# Nanobody substitutions at a strand surface of archaeal translation initiation factor 1A

A protein surface that mixes aliphatic and charged side chains poses a chemical problem: a binder must cover the nonpolar patches without stripping water from charges that it cannot pair. Such a surface, formed largely by β-strands, was the site considered here on translation initiation factor 1A from the TACK group of archaea. All structures and effects on binding described below came from computational prediction, and none was measured in a laboratory.

Target sequence: MSKNEEKSNKELVLPTEGQVVGIITQLLGFNRVKVKCADGKTRVCRIPGKMIKKVWLKEGDVVLVAPWEFQYDEKGDIIWRYEKNEIKELKERGLLGVLA

Starting nanobody: QVQLQESGGGLVQAGGSLRLSCAVSGIIAGTYTAYWYRQAPGKQRELVAIILKSGNTYYADSAKGRFTISRDNTKNTVYLQMDNLKPEDTAVYYCNAEKGLTSYWGQGTQVTVSS

Computed backbone of the complex, before any changes:
């Protein structure tokens, strides 16, 4: 019987209030990336330390961004990296915005 | 001194094609992400296409299937091939390059699609 793996049982992580999906357009070094976000903003985002150890981020990755409360339009944290099947679902839900 | 110069715009009938060029100087080819944007009168500037340093591309829904962004690193030139043009594509088209924290813009080229 084909059974759900733990990864396949995870629900799609969706943006909550203030969060936004984006595409990594540049790796900036020092655990920072430039992200073109679905709200049309370009943000310099920090990669959290626990994420650095577990996930290799690259240009073209689709990520979930939590913008900072100050410098909301310019800065954020990366909180999730989407897989290809999840990206397709995000597009179908209209969550990629101007990135469609 | 970084300069981006768009060319190739003009008047074309619906269903026609145009190829826009963006000549880039002052930035080393292959070291920047490039974009095409457009702005129609009375509208906000909108993203049309992205080409990453890796060569991967992304398109707005309005451009998908009709427009192709590409790059020739030997000429340090970014292109937008626009096929099956529609009157709704009428706009000023802007080239944009980003390297590190810095963003550079061209002055734009007018594309007018008549019925």

Residues are numbered sequentially along each chain, not by an antibody scheme. Target residues are labeled as such, and all others belong to the binder. Each mutant was built on, and compared with, the current lead, meaning the best design up to that point.

## The binding loops of the starting nanobody

The first mutant combined G100N and L101M in CDR3. The starting nanobody could not be placed reliably on the target, so neither original residue had a known partner. Modeling suggested that, upon these substitutions, the binder lost affinity for the target. The mutant also lacked a dependable pose, leaving no contacts to explain the decline, and it was set aside.

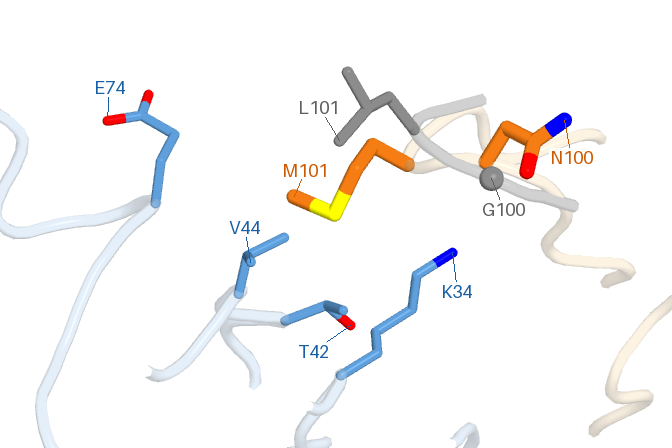
G100N and L101M near target K34, T42, V44 and E74, with the old binder laid onto the new pose (old side chains gray, new ones orange, target residues blue). Throughout, dashed lines are the polar contacts of just the one model drawn; only those that persist from model to model count as bonds in the text.

Y35A reduced a CDR1 tyrosine, likewise without assignable contacts, to a methyl side chain. For this binder, the substitution was predicted to hinder binding. The placement remained uncertain and offered no structural explanation, so the starting sequence stayed the current lead.

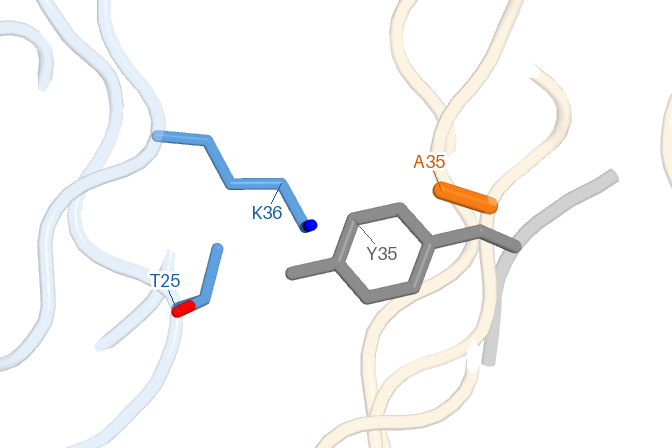
Y35A with target T25 and K36.

Y58F removed a hydroxyl group in CDR2, while L101F introduced an aromatic ring in CDR3. Neither original residue had a defined partner. The computed outcome was that this mutant may well bind more tightly than the current lead. A well-defined complex emerged, with F58 resting against target I23 and F101 against target L28. Covering these aliphatic side chains with nonpolar rings plausibly anchored the loops, although the separate contributions were unresolved. Both substitutions were carried forward.

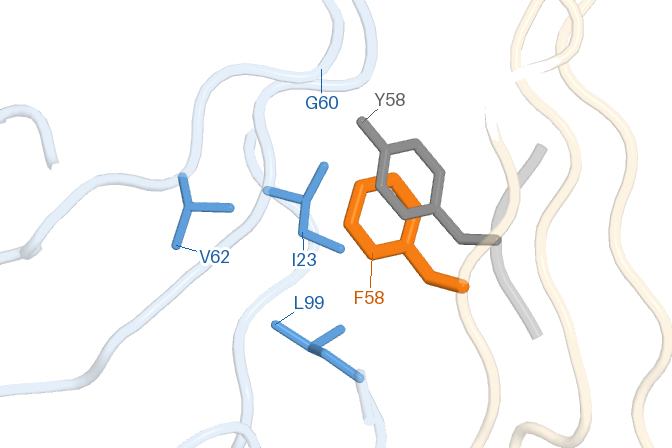
Y58F with target I23, G60, V62 and L99.

## CDR2 and the flanking loops

The next mutant paired T33L in CDR1 with L52Y in CDR2. T33 had hydrogen-bonded to the backbone of target T25, and L52 had lain against target T25 and E59. The predicted interaction with the target suffered severely, and the complex lost its defined arrangement. Leucine has no hydroxyl to make the bond, and tyrosine needs more room than leucine, so either change could have been responsible. Neither was kept.

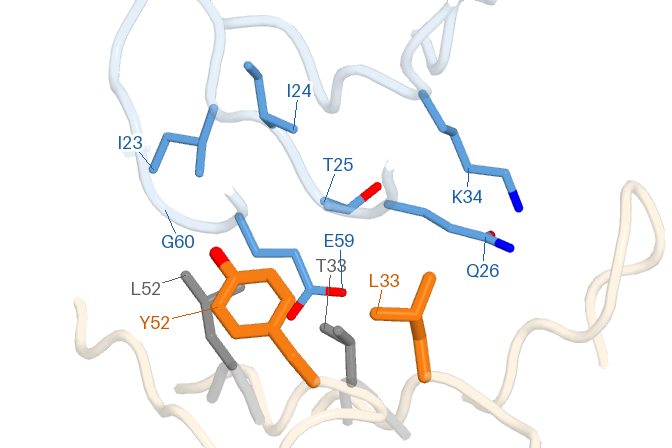
T33L and L52Y with target I23, I24, T25, Q26, K34, E59 and G60.

L52R placed a positive charge at the position that contacted target T25 and E59, and T102A trimmed a CDR3 residue that only grazed target K34. Modeling suggested a large loss of affinity, and the mutant was discarded. No reliable pose remained. Arginine might in principle have paired with target E59, but its long, polar side chain may have been a poor substitute for compact leucine. A contribution from T102A could not be excluded.

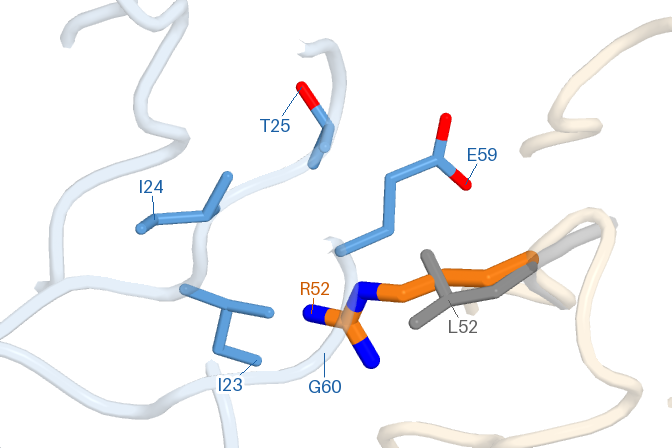
L52R, laid onto the earlier design's pose, with target I23, I24, T25, E59 and G60.

Y35F removed the hydroxyl from a residue in marginal contact with target T25, while F58N replaced the ring covering target I23 with a small amide. For this binder, the pair was predicted to hinder binding greatly, and it was not retained. The model no longer settled on an orientation. Loss of nonpolar cover over target I23 was a plausible cause, though it was not isolated from the change at position 35.

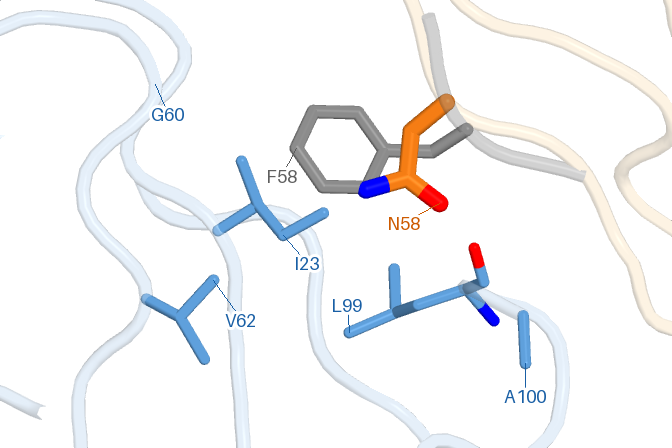
F58N with target I23, G60, V62, L99 and A100.

F58D and F101P together replaced the phenylalanines that met target I23 and L28. This mutant was expected to bind far less tightly than the current lead, which was left unchanged. It had no trustworthy placement. Aspartate would put a charge against a hydrocarbon surface, and proline would both remove a ring's broad face and constrain the CDR3 backbone. Either could have disrupted the complex.

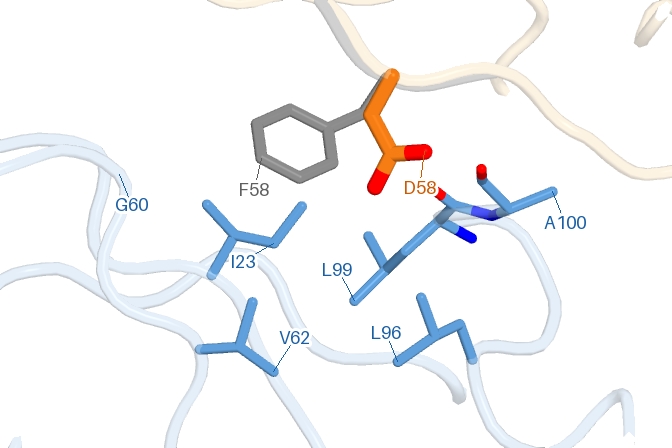
F58D, laid onto the earlier design's pose, with target I23, G60, V62, L96, L99 and A100.

I50D and K53Y both made CDR2 more negative. I50 had lightly touched target K36, and K53 had formed a salt bridge with target E59. The modeled interaction suffered heavily, with no defined pose surviving, and both substitutions were dropped. Tyrosine could not preserve the salt bridge, and aspartate may have been costly to shield from water at position 50. Their effects could not be separated.

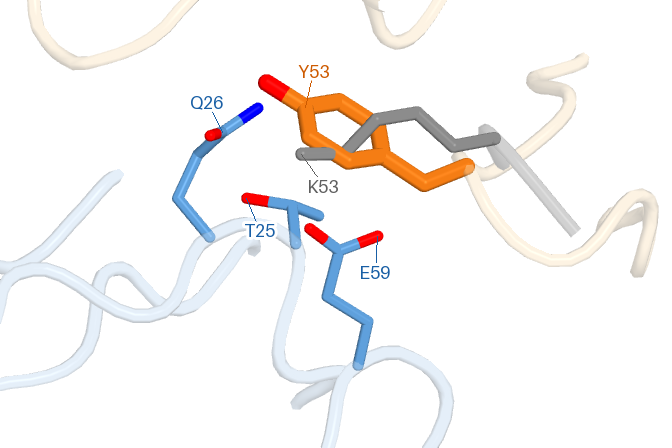
K53Y, laid onto the earlier design's pose, with target T25, Q26 and E59.

L52Y was then examined singly, replacing the leucine that lay against target T25 and E59. Modeling suggested that the binder lost much of its affinity. The pose was again indeterminate, so this substitution was sufficient to disturb the complex without T33L. Together with the arginine mutant, the result pointed to a space suited to a compact aliphatic side chain. L52 was retained.

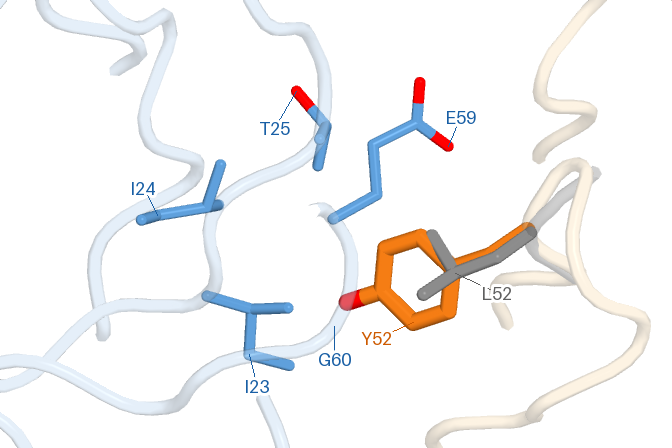
L52Y, laid onto the earlier design's pose, with target I23, I24, T25, E59 and G60.

I50E introduced a carboxylate where isoleucine had made slight contact with target K36. For this binder, the substitution was predicted to hinder binding strongly, and it was rejected. The mutant could not be positioned with confidence. As with aspartate, the nearby lysine apparently offered too little compensation for placing an acid in a partly nonpolar environment, which also included target I23.

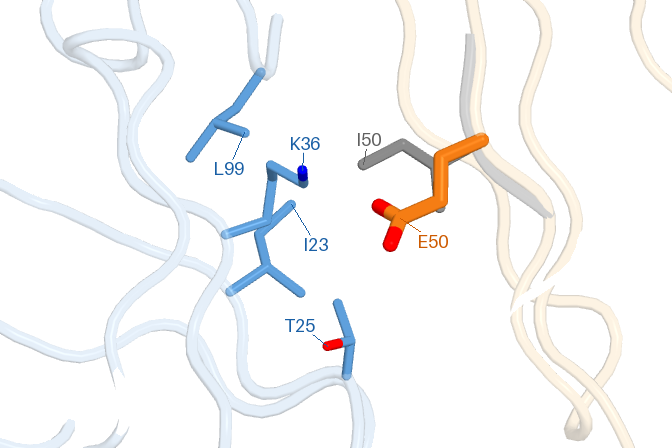
I50E, laid onto the earlier design's pose, with target I23, T25, K36 and L99.

T33H exchanged the threonine bonded to the backbone of target T25 for histidine. Taken alone, this substitution was expected to leave the binder far weaker than the current lead, and it was not adopted. No dependable complex was obtained. Histidine can form hydrogen bonds, so polarity alone was evidently insufficient. Like leucine, it may have been too large to sit so close to the target strand.

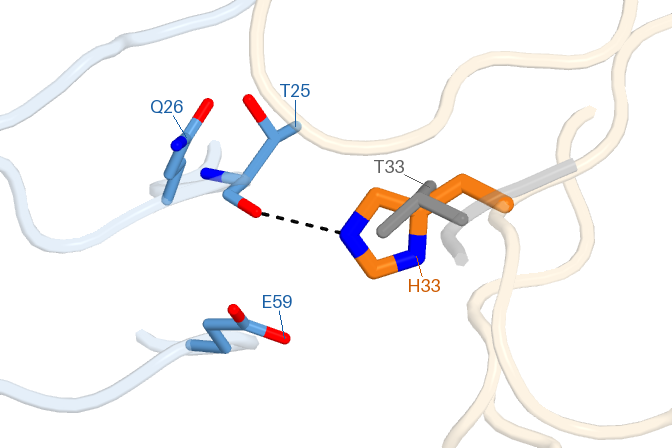
T33H with target T25, Q26 and E59.

F58Y restored the original tyrosine over target I23, while G100R added a long, charged side chain to a glycine whose backbone had hydrogen-bonded to target Q26 and K34. The predicted interaction suffered greatly, and the current lead stood. The binding orientation became uncertain. Arginine may have obstructed the close approach of CDR3, or the restored hydroxyl may have been unwelcome in nonpolar surroundings. This mutant did not distinguish the two.

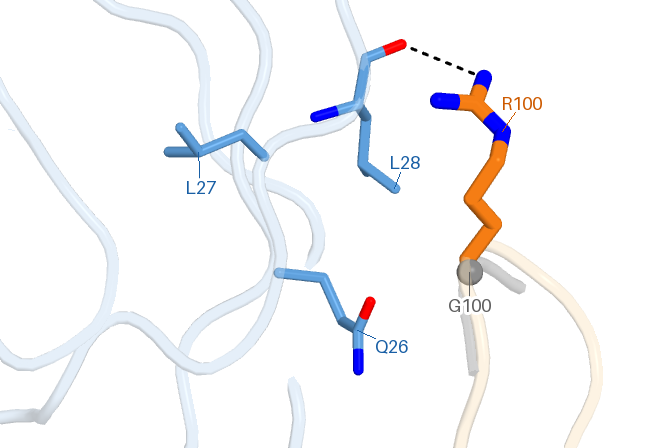
G100R with target Q26, L27 and L28.

## The periphery and the aromatic positions

T31S shortened a CDR1 residue with no persistent target contact, and T102D placed an acid at the position that grazed target K34. Modeling suggested that the binder gained affinity, and this mutant became the current lead. The contacts did not explain the gain: S31 still had no steady partner, D102 touched target K34 only lightly, and E98 lost a hydrogen bond to target T25. General attraction between aspartate and the target's lysines was possible, but neither substitution could be credited individually.

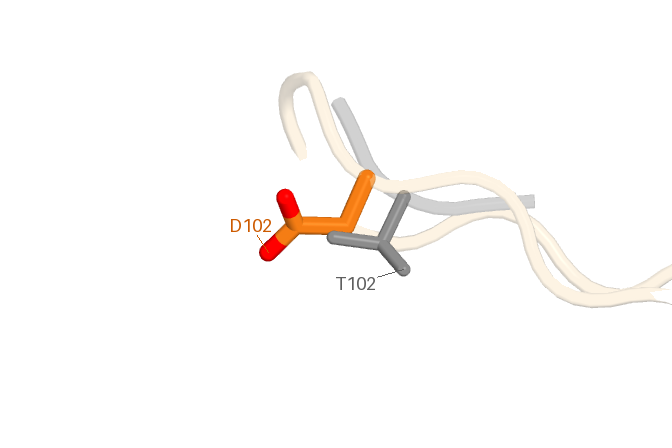
T102D, with no target residue close enough to be drawn.

F58L and F101Q replaced the rings on target I23 and L28 with an aliphatic side chain and an amide, respectively. For this binder, the combination was predicted to hinder binding severely, and it was discarded. The defined pose disappeared. Both changes reduced the nonpolar surface offered to the target, which may have left the loops poorly anchored.

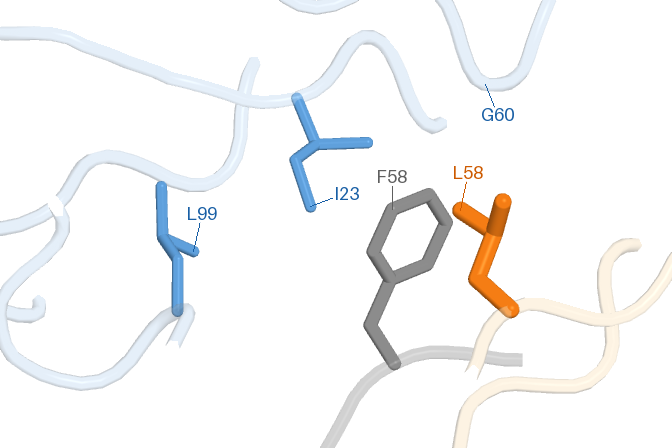
F58L with target I23, G60 and L99.

F58L was next combined with Y59S. F58 had covered target I23, and Y59 had brushed target V98, L99 and A100. The prediction was that this mutant may well bind less tightly than the current lead, so it was not kept. It did retain a pose, with L58 against target I23 and S59 skimming only target L99. K53 gained packing and a backbone hydrogen bond with target E59, while T33 lost a hydrogen bond to target Q26. The smaller side chains probably covered the nonpolar patch less completely. Because leucine at 58 was compatible with a defined complex here, F101Q probably contributed to the preceding collapse.

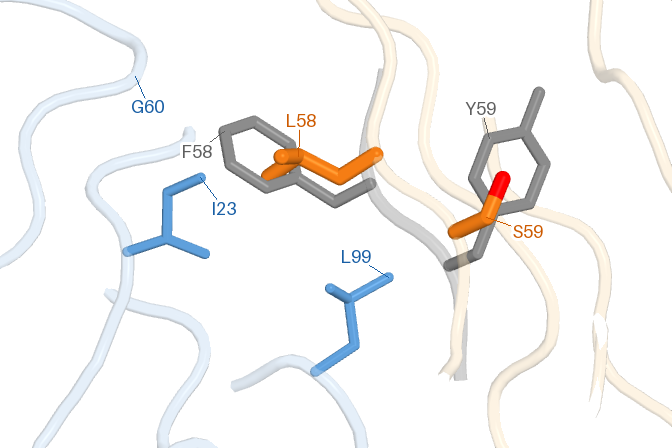
F58L and Y59S with target I23, G60 and L99.

## CDR3 and CDR1 along the target strands

E98Q neutralized a CDR3 glutamate whose recognized contact was a backbone hydrogen bond with target Q26. The computed interaction suffered greatly, and the substitution was rejected. No reliable placement remained. Since glutamine is nearly the same shape as glutamate, the loss of negative charge near target K34 and K36 was the likelier cause.

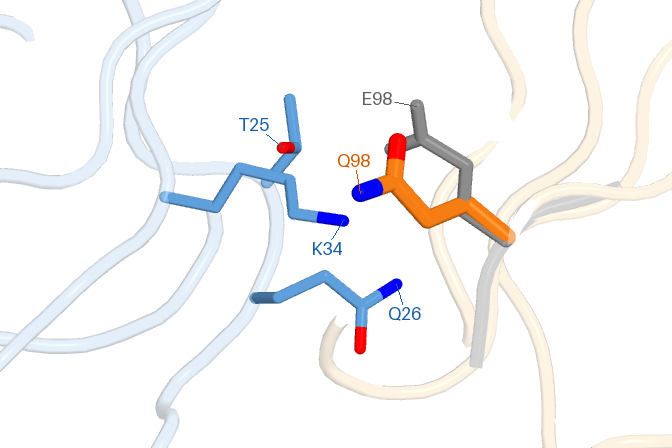
E98Q, laid onto the earlier design's pose, with target T25, Q26 and K34.

E98D shortened the same residue, which had bonded to target Q26, while preserving its charge. Modeling suggested that the binder retained about the same affinity. D98 formed a salt bridge with target K34, and K53 gained packing against target E59, while the bond from T33 to target Q26 was lost. Set beside the glutamine result, this indicated that charge mattered more than length at position 98. With no clear advantage from aspartate, the current lead kept E98.

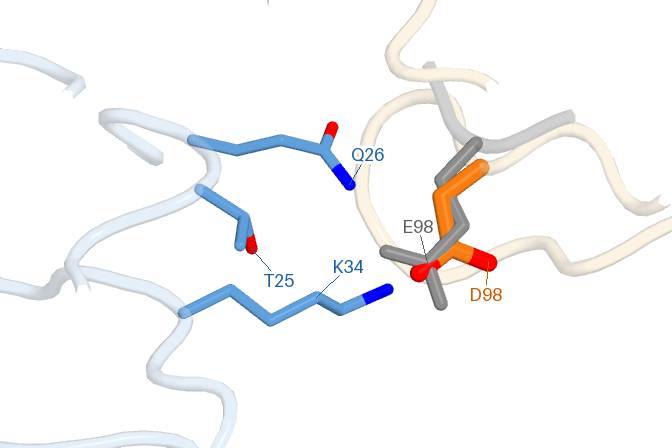
E98D with target T25, Q26 and K34.

F101T replaced the ring lying on target L28 with a small, polar side chain. For this binder, the substitution was predicted to hinder binding. T101 no longer reached target L28 and made only glancing contact with target K34. Y35 gained packing against target K36, and T33 lost its bond to target Q26. This single substitution supported a role for the large nonpolar side chain at position 101, and F101 was retained.

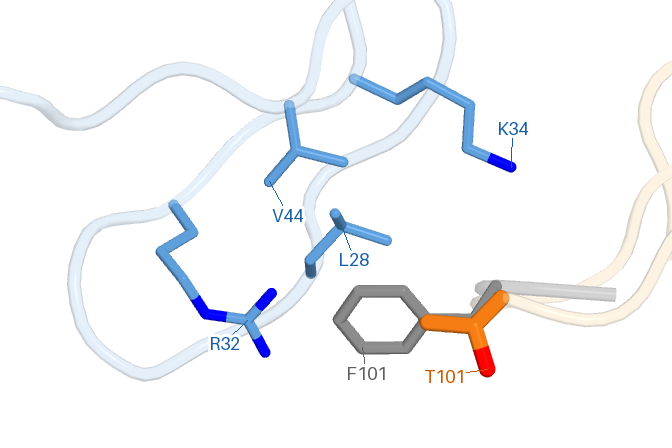
F101T with target L28, R32, K34 and V44.

Y35A was revisited in the current lead, where Y35 hydrogen-bonded to target T25. Taken alone, the substitution was expected to make the binder hold the target far more tightly, and it was adopted. A35 packed against target K36, T33 gained packing on target T25, and framework Y37 now lay against target G40 and hydrogen-bonded to target T42. The bond from T33 and the backbone bond from E98 to target Q26 were lost. Removing the bulky ring probably allowed the two surfaces to settle closer. The same substitution had been unfavorable in the starting nanobody, suggesting that the extra room helped only once other contacts had established the pose.

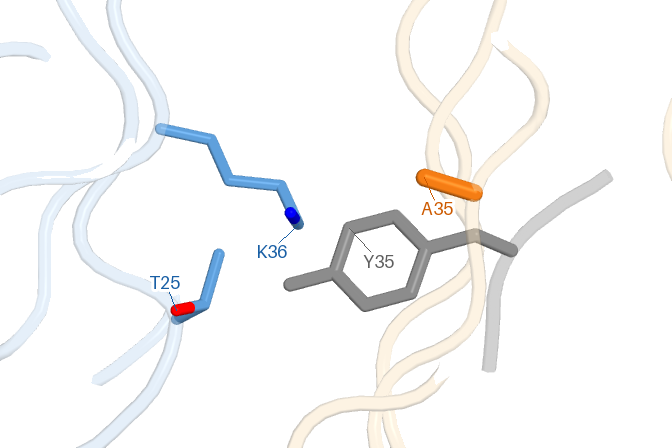
Y35A with target T25 and K36.

## The resulting interface

The best design overall carried T31S, Y35A, Y58F, L101F and T102D. It had a confidently modeled interface and was predicted to bind far better than the starting nanobody.

Final sequence: QVQLQESGGGLVQAGGSLRLSCAVSGIIAGSYTAAWYRQAPGKQRELVAIILKSGNTFYADSAKGRFTISRDNTKNTVYLQMDNLKPEDTAVYYCNAEKGFDSYWGQGTQVTVSS

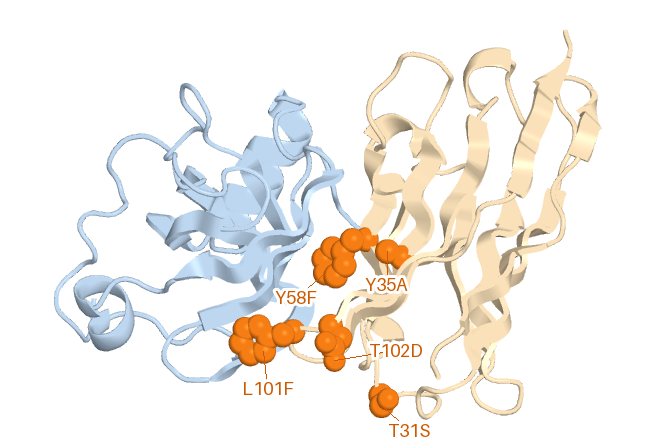
The whole final complex, with the target in pale blue, the binder in pale orange and side chains that differ from the start as orange spheres.

The predictions favored nonpolar anchors on either side of a closely fitted, polar center. Phenylalanine suited position 58, covering target I23, G60, L99 and A100, and position 101, covering target L28 and V44. Compact aliphatic residues suited position 50, against target I23 and K36, and position 52, against target T25 and E59. Near the target strands, the models preferred a small hydrogen-bonding residue at 33 and, once the anchors were present, alanine at 35.

An acid was favored at position 98, where glutamate ultimately formed salt bridges with target K34 and K36. Y37 and N96 also hydrogen-bonded to target K36, the backbones of G100 and D102 bonded to target K34, and K53 paired with target E59, although none of these residues was varied singly. At the edge, Y59 and D61 made backbone hydrogen bonds with target L99 and G97, respectively. K64 contacted target L99 and A100 but lay near the like charge of target K91, an untested liability.

The predictions argued against bulk at positions 33 and 52, an acid at 50, a neutral amide at 98 and a small polar residue at 101. Less directly, because the evidence came from paired substitutions, they also argued against polar residues at 58 and against replacing K53 or G100.